A nanobody against a bacterial YkgJ family cysteine cluster protein

The target, a YkgJ family protein or possibly one domain of it: MKELKSTDIFECTMCGKCCQGYGGTYVTETDIQAIAEFIGKSPETVRAEYCQLSGGKPVLAQGEDGKCVFFTNKCSIHPVKPKMCRKWPFLEAVIKDEKNWERMASCCPGCKTDVPIEHVKAVIQALLNGEIKDEG

The starting nanobody: QVQLVESGGGLVQPGGSLRLSCAASGFTLSDRVASWVRQAPGEGFEWVSSIARSGRIYDGDSAKGRFTTSRDDAKNTLYLQMSNLQPEDTGVYYCATYYYLPYGGVEDSWGQGTQVTVSS

Modelled complex:
Amino acid sequence: MKELKSTDIFECTMCGKCCQGYGGTYVTETDIQAIAEFIGKSPETVRAEYCQLSGGKPVLAQGEDGKCVFFTNKCSIHPVKPKMCRKWPFLEAVIKDEKNWERMASCCPGCKTDVPIEHVKAVIQALLNGEIKDEG
Amino acid sequence: QVQLVESGGGLVQPGGSLRLSCAASGFTLSDRVASWVRQAPGEGFEWVSSIARSGRIYDGDSAKGRFTTSRDDAKNTLYLQMSNLQPEDTGVYYCATYYYLPYGGVEDSWGQGTQVTVSS
Repeated sequence: MKELKSTDIFECTMCGKCCQGYGGTYVTETDIQAIAEFIGKSPETVRAEYCQLSGGKPVLAQGEDGKCVFFTNKCSIHPVKPKMCRKWPFLEAVIKDEKNWERMASCCPGCKTDVPIEHVKAVIQALLNGEIKDEG
Repeated sequence: QVQLVESGGGLVQPGGSLRLSCAASGFTLSDRVASWVRQAPGEGFEWVSSIARSGRIYDGDSAKGRFTTSRDDAKNTLYLQMSNLQPEDTGVYYCATYYYLPYGGVEDSWGQGTQVTVSS
């Protein structure tokens, strides 16, 4: 049986395009704790200095340029990216409408377009079901 | 005068091994998060591994099972031990550090990179 891997369809190029825009990145308590451990600060400091509220819920703060506070030239917390960041591009929306993969690939260079769409959907479904893990 | 200098790259045959070094000066390496990042010809950047301030190591998919990251605090040097190298590992390998400032500031510092070429 052929082994499905997330790297069949996606490899992050650390380009930073997904770190731009409005709304912010929601963070869970688990995300805050992982970030705190990684950067060597307390969870309280992460909440106070690297997060802000959106609708009463914590999101990563944005810098003056509207980008994520942890983005410099690359994501400085790449190994501990919040769950919301790690889900990209493995979205259920691609399974529901396969044209979404082309739309995502038009702005994200990590999305591979030389792979059959049925393989893309199979990898995403396996990731969503917990049958494989995100390798990249 | 923060400086990072990578070394140890070179030409190796498939299956070979190399140890890369990243010597830090102007700061204490263990006070920062440090990462290995690589770029293949014509490709984007790929994260290889990171070491947190505590010494905990995070490996990317390309590193798992083949590469070992370590830090020698006495020499202020980050290492990447690579084994079972394959042609797809060819690229320029960079070390990068991140310093997390109060109130949401982050400063990065990068070395110039060292070339790794895996070819028969």

The site combines helical target residues, including E37, F38, I39, E49 and Y50, with loops carrying M14 and F70 through V80. The binder's CDR1 and CDR2 gather around target F38, CDR3 reaches from I39 to S76, and the framework covers M14 and K74. Numbering is sequential along each chain, without an antibody scheme. All structures, and all verdicts on binding, are computed rather than measured.

The first trial is A52G/R56W/Y100R. In CDR2, A52 rests on target F38 and R56 forms a salt bridge with target E37. In CDR3, Y100 packs against target I39, F70, S76 and I77 and hydrogen-bonds to S76 and, through its backbone, K41. Predicted affinity moves sharply downward, and no reliable pose emerges. Putting a charge into largely hydrophobic surroundings could be responsible, as could losing the salt bridge.

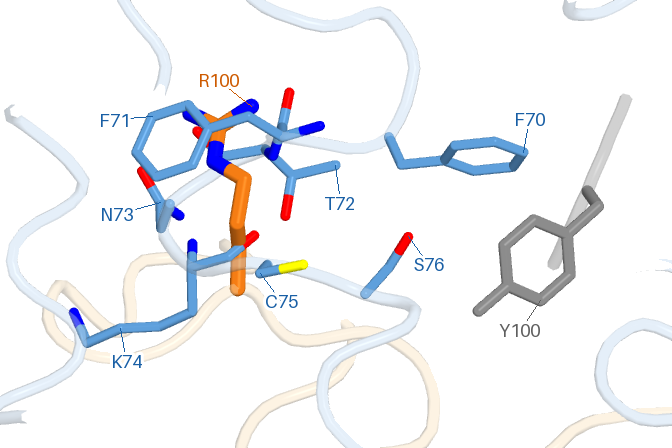
Y100R, laid onto the parent's pose near target F70 through S76, with the old side chain gray, the new one orange and target residues blue. In every panel, a dashed line is a polar contact in that particular model; the description keeps to bonds found in a majority of the models.

Next comes L29I/Y103L/D108A. L29, in CDR1, has no steady contact. In CDR3, Y103 leans on target E49 and bonds to it through the backbone, while D108 packs and hydrogen-bonds with target T72. The modelled grip holds about level, and the parent stays. I29 remains uninvolved, L103 keeps the backbone bond and A108 the packing, so the ring and carboxylate seem dispensable.

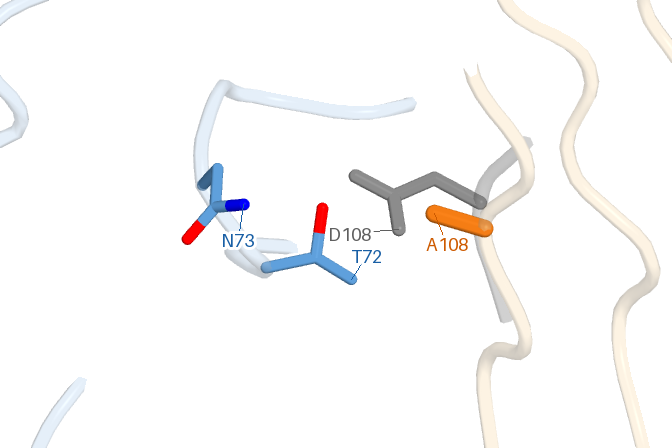
D108A beside target T72 and N73.

Y98F/Y100D/Y103L changes three CDR3 tyrosines, which touch target S76, the I39/F70 patch and E49, respectively. Binding is likely to be far poorer, and the complex cannot be placed with confidence. Since Y103L was tolerated before, suspicion falls on the other swaps, especially a short acid where a ring met hydrophobic residues.

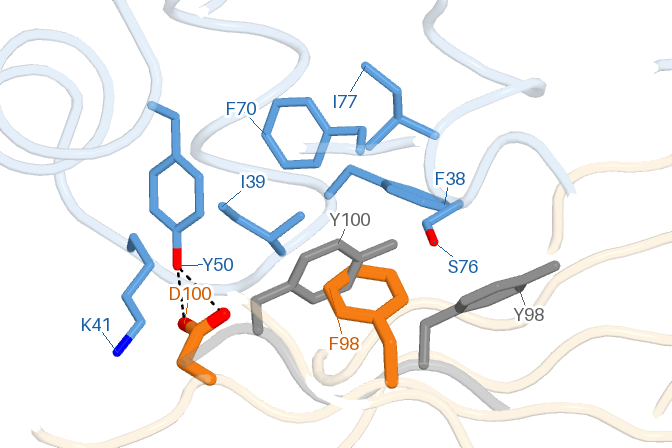
Y100D and Y98F with target F38, I39, F70, S76 and I77.

Y98L/Y100M/G105F replaces the two rings against target S76 and a CDR3 glycine whose backbone bonds to target Y50. The combination severely impairs predicted binding, leaving no trustworthy pose. Hydrophobicity alone may not suffice at binder position 100, though either companion swap could contribute.

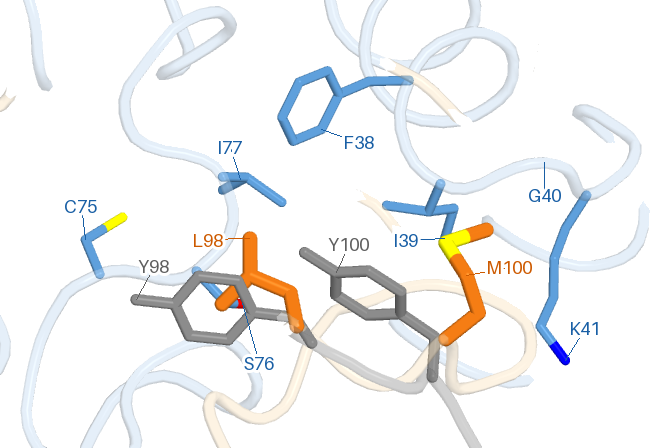
Y100M and Y98L, laid onto the parent's pose near target I39, S76 and I77.

Y99N/G105R/D108S, all in CDR3, alters a tyrosine without steady contacts, the glycine bonded to target Y50 and the aspartate on target T72. Computed affinity is improved, and this becomes the parent. S108 preserves the packing and hydrogen bond at T72, and framework W110 gains a bond to target N73. N99 stays uninvolved and R105 only grazes Y50. The loop may settle better, but no single swap can take the credit.

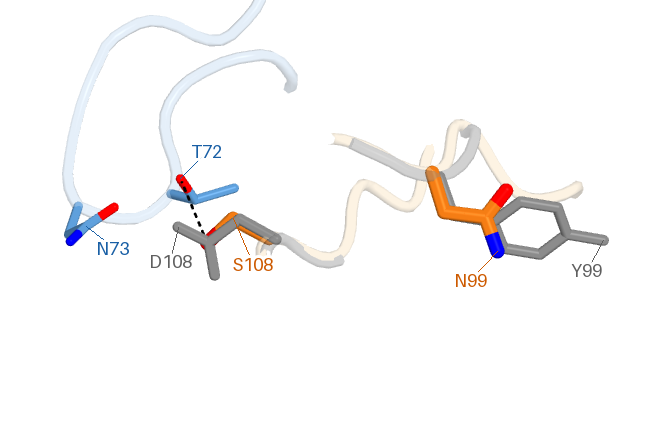
D108S and Y99N with target T72 and N73.

In R53Q/Y98G/V106T, CDR2's R53 starts out bonded to the backbone of target G40, while Y98 touches target S76 and CDR3's V106 packs on target F70 and T72. Predicted affinity decreases steeply from the parent's, with no dependable pose. Removing a ring and making a hydrophobic contact polar could both undermine CDR3.

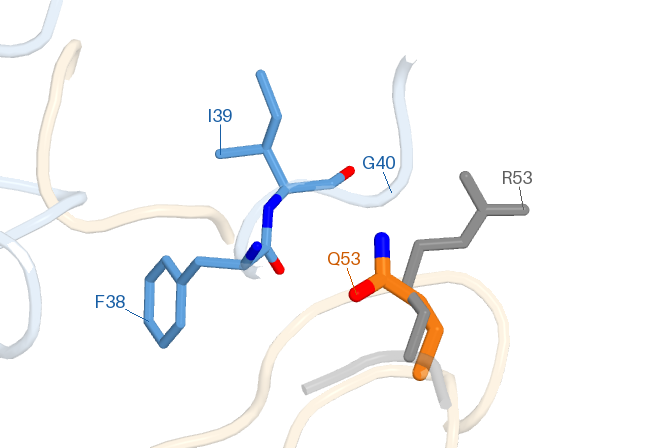
R53Q, laid onto the parent's pose beside target F38, I39 and G40.

R53N/Y98H/Y100S revisits the arginine at target G40 and the two tyrosines on target S76. Modelled affinity falls a long way. H98 still packs on S76, but N53 scarcely reaches G40, and S100 keeps only target I39 and the backbone bond to K41. Both shorter side chains seem unable to span the distance.

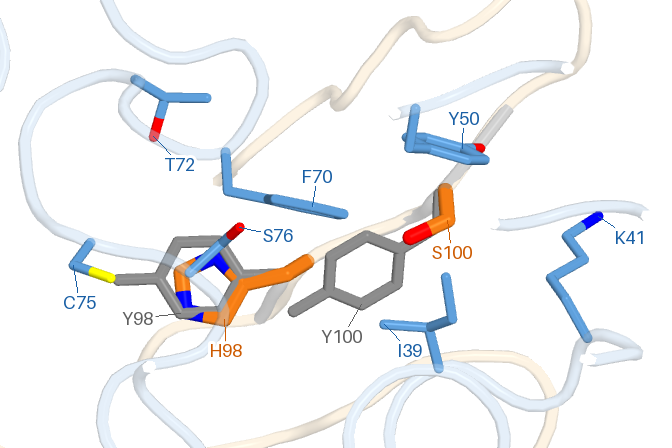
Y100S and Y98H with target I39, K41, F70 and S76.

V33P/Y98H/Y103R changes a CDR1 valine on target F38, the ring on target S76 and the tyrosine whose backbone bonds to target E49. The binder's hold is predicted to tighten, and all three swaps carry forward. P33 touches target I39 as well as F38, H98 retains S76, and R103 only brushes E49. Binder V37 and S50 gain packing on target M14 and P79, respectively. A snugger hydrophobic fit is plausible, though the swaps are not separated.

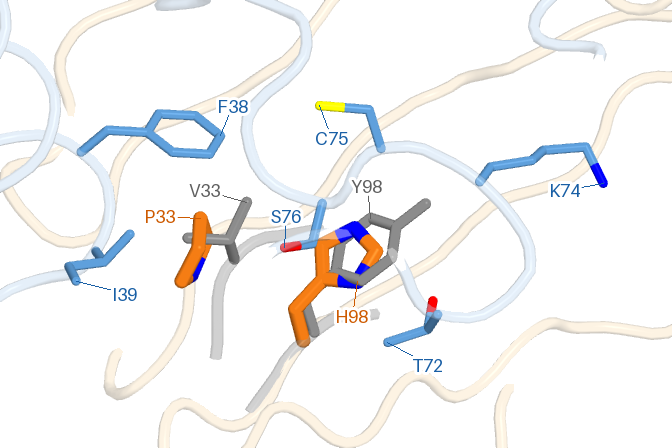
V33P and Y98H with target F38, I39 and S76.

Before S54N/Y58M/S108L, CDR2's S54 bonds to target E37, its Y58 lies on target F38, P79 and V80, and S108 bonds to target T72. Binding is expected to be much poorer. N54 and M58 keep those partners, but L108 only packs, and although H98 picks up T72, the bonds from R53 to target G40 and W110 to target N73 disappear. The lost polar contacts may matter, though alanine at 108 was tolerated earlier, so leucine's bulk is also suspect.

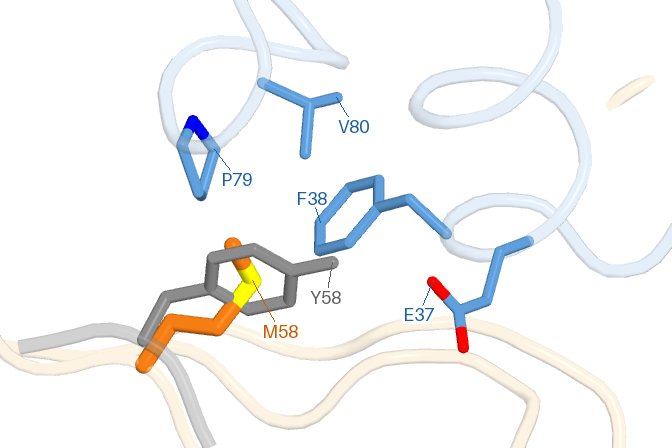
Y58M against target E37, F38, P79 and V80.

R56K/L101P/G104L involves the salt bridge to target E37, a CDR3 backbone bond to target Y50 and a glycine skimming target E49, Y50 and V69. These swaps impair predicted binding. K56 and P101 hardly touch their old partners, and L104 only grazes V69. Lysine's shorter reach and proline's missing amide hydrogen may cost more than Y100 gains through new contacts with target Y50 and S76.

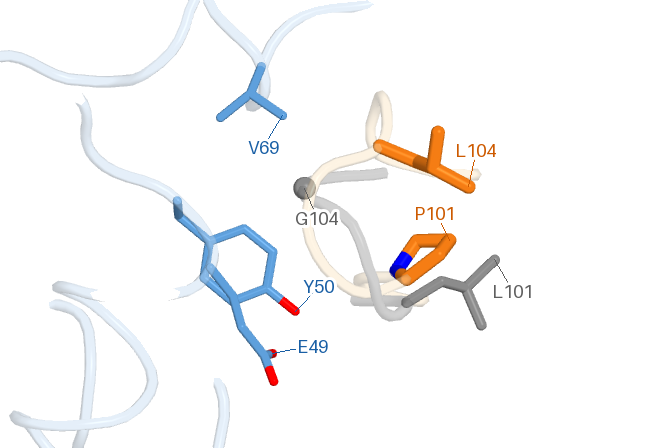
G104L and L101P near target E49, Y50 and V69.

Y100E/G104V/R105M changes the ring on target I39, F70 and I77, plus two residues lightly touching target Y50. Computed affinity is greatly reduced, and no pose is convincing. A carboxylate in that hydrophobic patch is a likely cause, and valine may also restrict a turn that glycine allows.

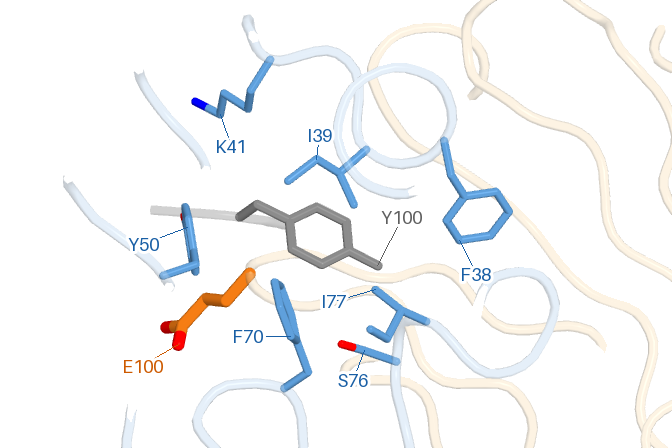
Y100E, laid onto the parent's pose among target I39, F70, S76 and I77.

I57T/H98Y/L101D alters a CDR2 residue with no steady contact, the histidine on target S76 and the leucine backbone-bonded to target Y50. Relative to the parent, expected affinity decreases sharply. T57 stays uninvolved and both CDR3 contacts survive, while binder R53 loses a backbone bond to target F38 and S108 gains a bond to target N73. These small shifts do not explain so large a drop.

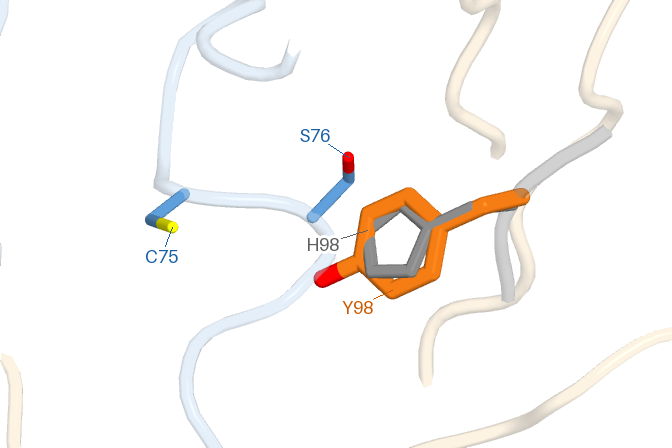
H98Y beside target C75 and S76.

A52L/R105M/S108Y replaces the alanine on target F38, the arginine grazing target Y50 and the serine bonded to target T72. Predicted affinity moves far downward, without a credible pose. Binder positions 52 and 108 may both lack room for large side chains.

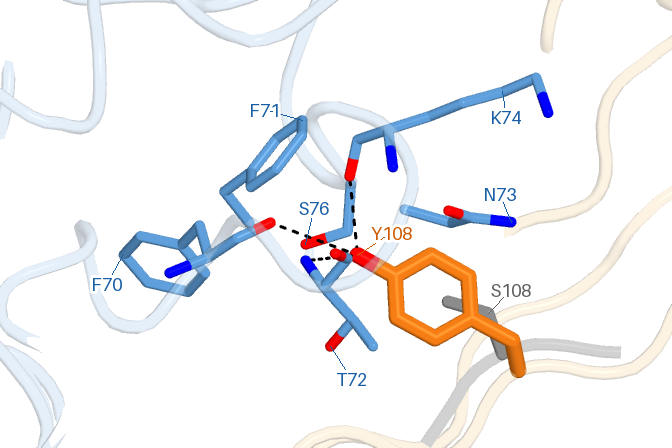
S108Y near target F70, T72, N73 and K74.

S54G/L101I/V106D touches the bond to target E37, the backbone bond to target Y50 and the packing on target F70 and T72. The modelled hold loosens greatly. G54 loses contact and I101 barely meets Y50. D106 stays on F70 and bonds to target V69 and S76, and R105 pairs with target D65, but P33, Y100 and S108 each give up a contact. The new polar bonds apparently fail to repay the disturbance.

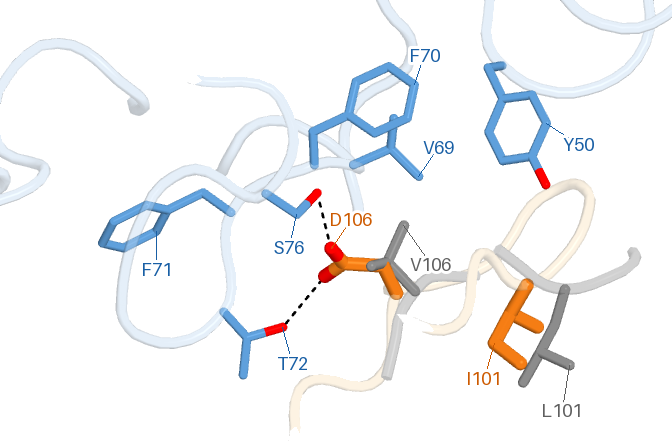
V106D and L101I with target Y50, V69, F70, T72 and S76.

Y100E/V106N/S108H changes three CDR3 residues that together cover target I39, F70, T72, S76 and I77. Binding is likely to be far poorer, and the pose is again unresolved. Polar replacements at 100 and 106 probably leave target F70 without suitable hydrophobic partners.

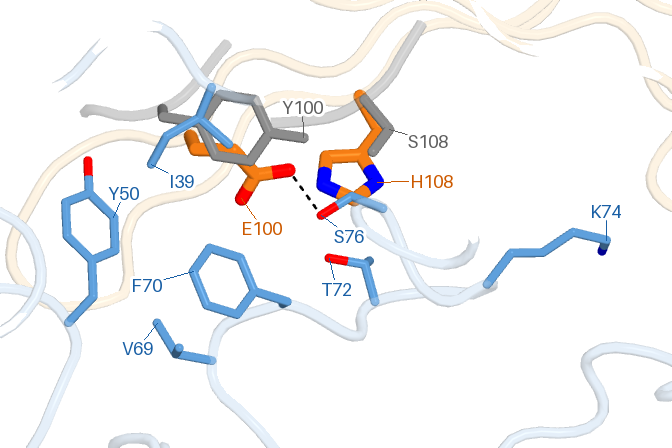
Y100E and S108H with target I39, F70, T72 and S76.

The best design is V33P/Y98H/Y99N/Y103R/G105R/D108S, predicted to bind far better than the start, with a moderately confident interface: QVQLVESGGGLVQPGGSLRLSCAASGFTLSDRPASWVRQAPGEGFEWVSSIARSGRIYDGDSAKGRFTTSRDDAKNTLYLQMSNLQPEDTGVYYCATHNYLPRGRVESSWGQGTQVTVSS

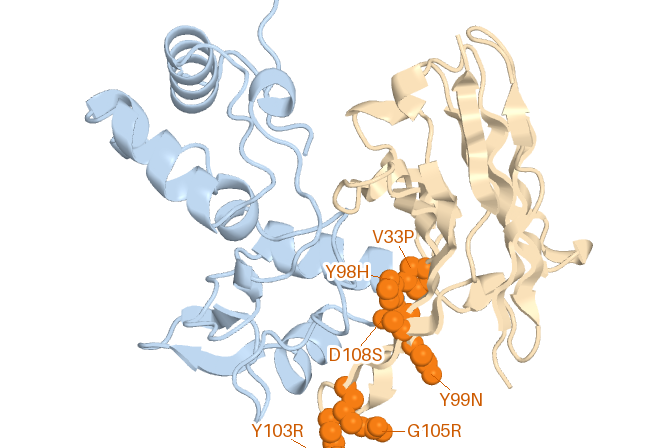
The whole final complex, target pale blue and binder pale orange, with side chains that differ from the start as orange spheres.

The predictions favor tyrosine at binder position 100, against target I39, F70, S76 and I77. Every trial replacing it fares far worse, although always alongside other swaps. Around target F38 they favor compact P33 and A52 with aromatic Y58, edged by R53 bonding to target G40 and by S54 and R56 engaging target E37. Framework F45 and W47 cover target M14, an arrangement no swap tests.

Elsewhere in CDR3, the modelled preference is for a ring at 98, histidine in the best design, leucine at 101, glycine at 104, hydrophobic V106 and a small residue at 108, ideally one that can bond to target T72. Position 103 seems more forgiving. The changes to avoid, as far as grouped swaps can tell, are charged or polar replacements at 100 and 106, bulk at 52 and 108, and shorter side chains at 53 and 56.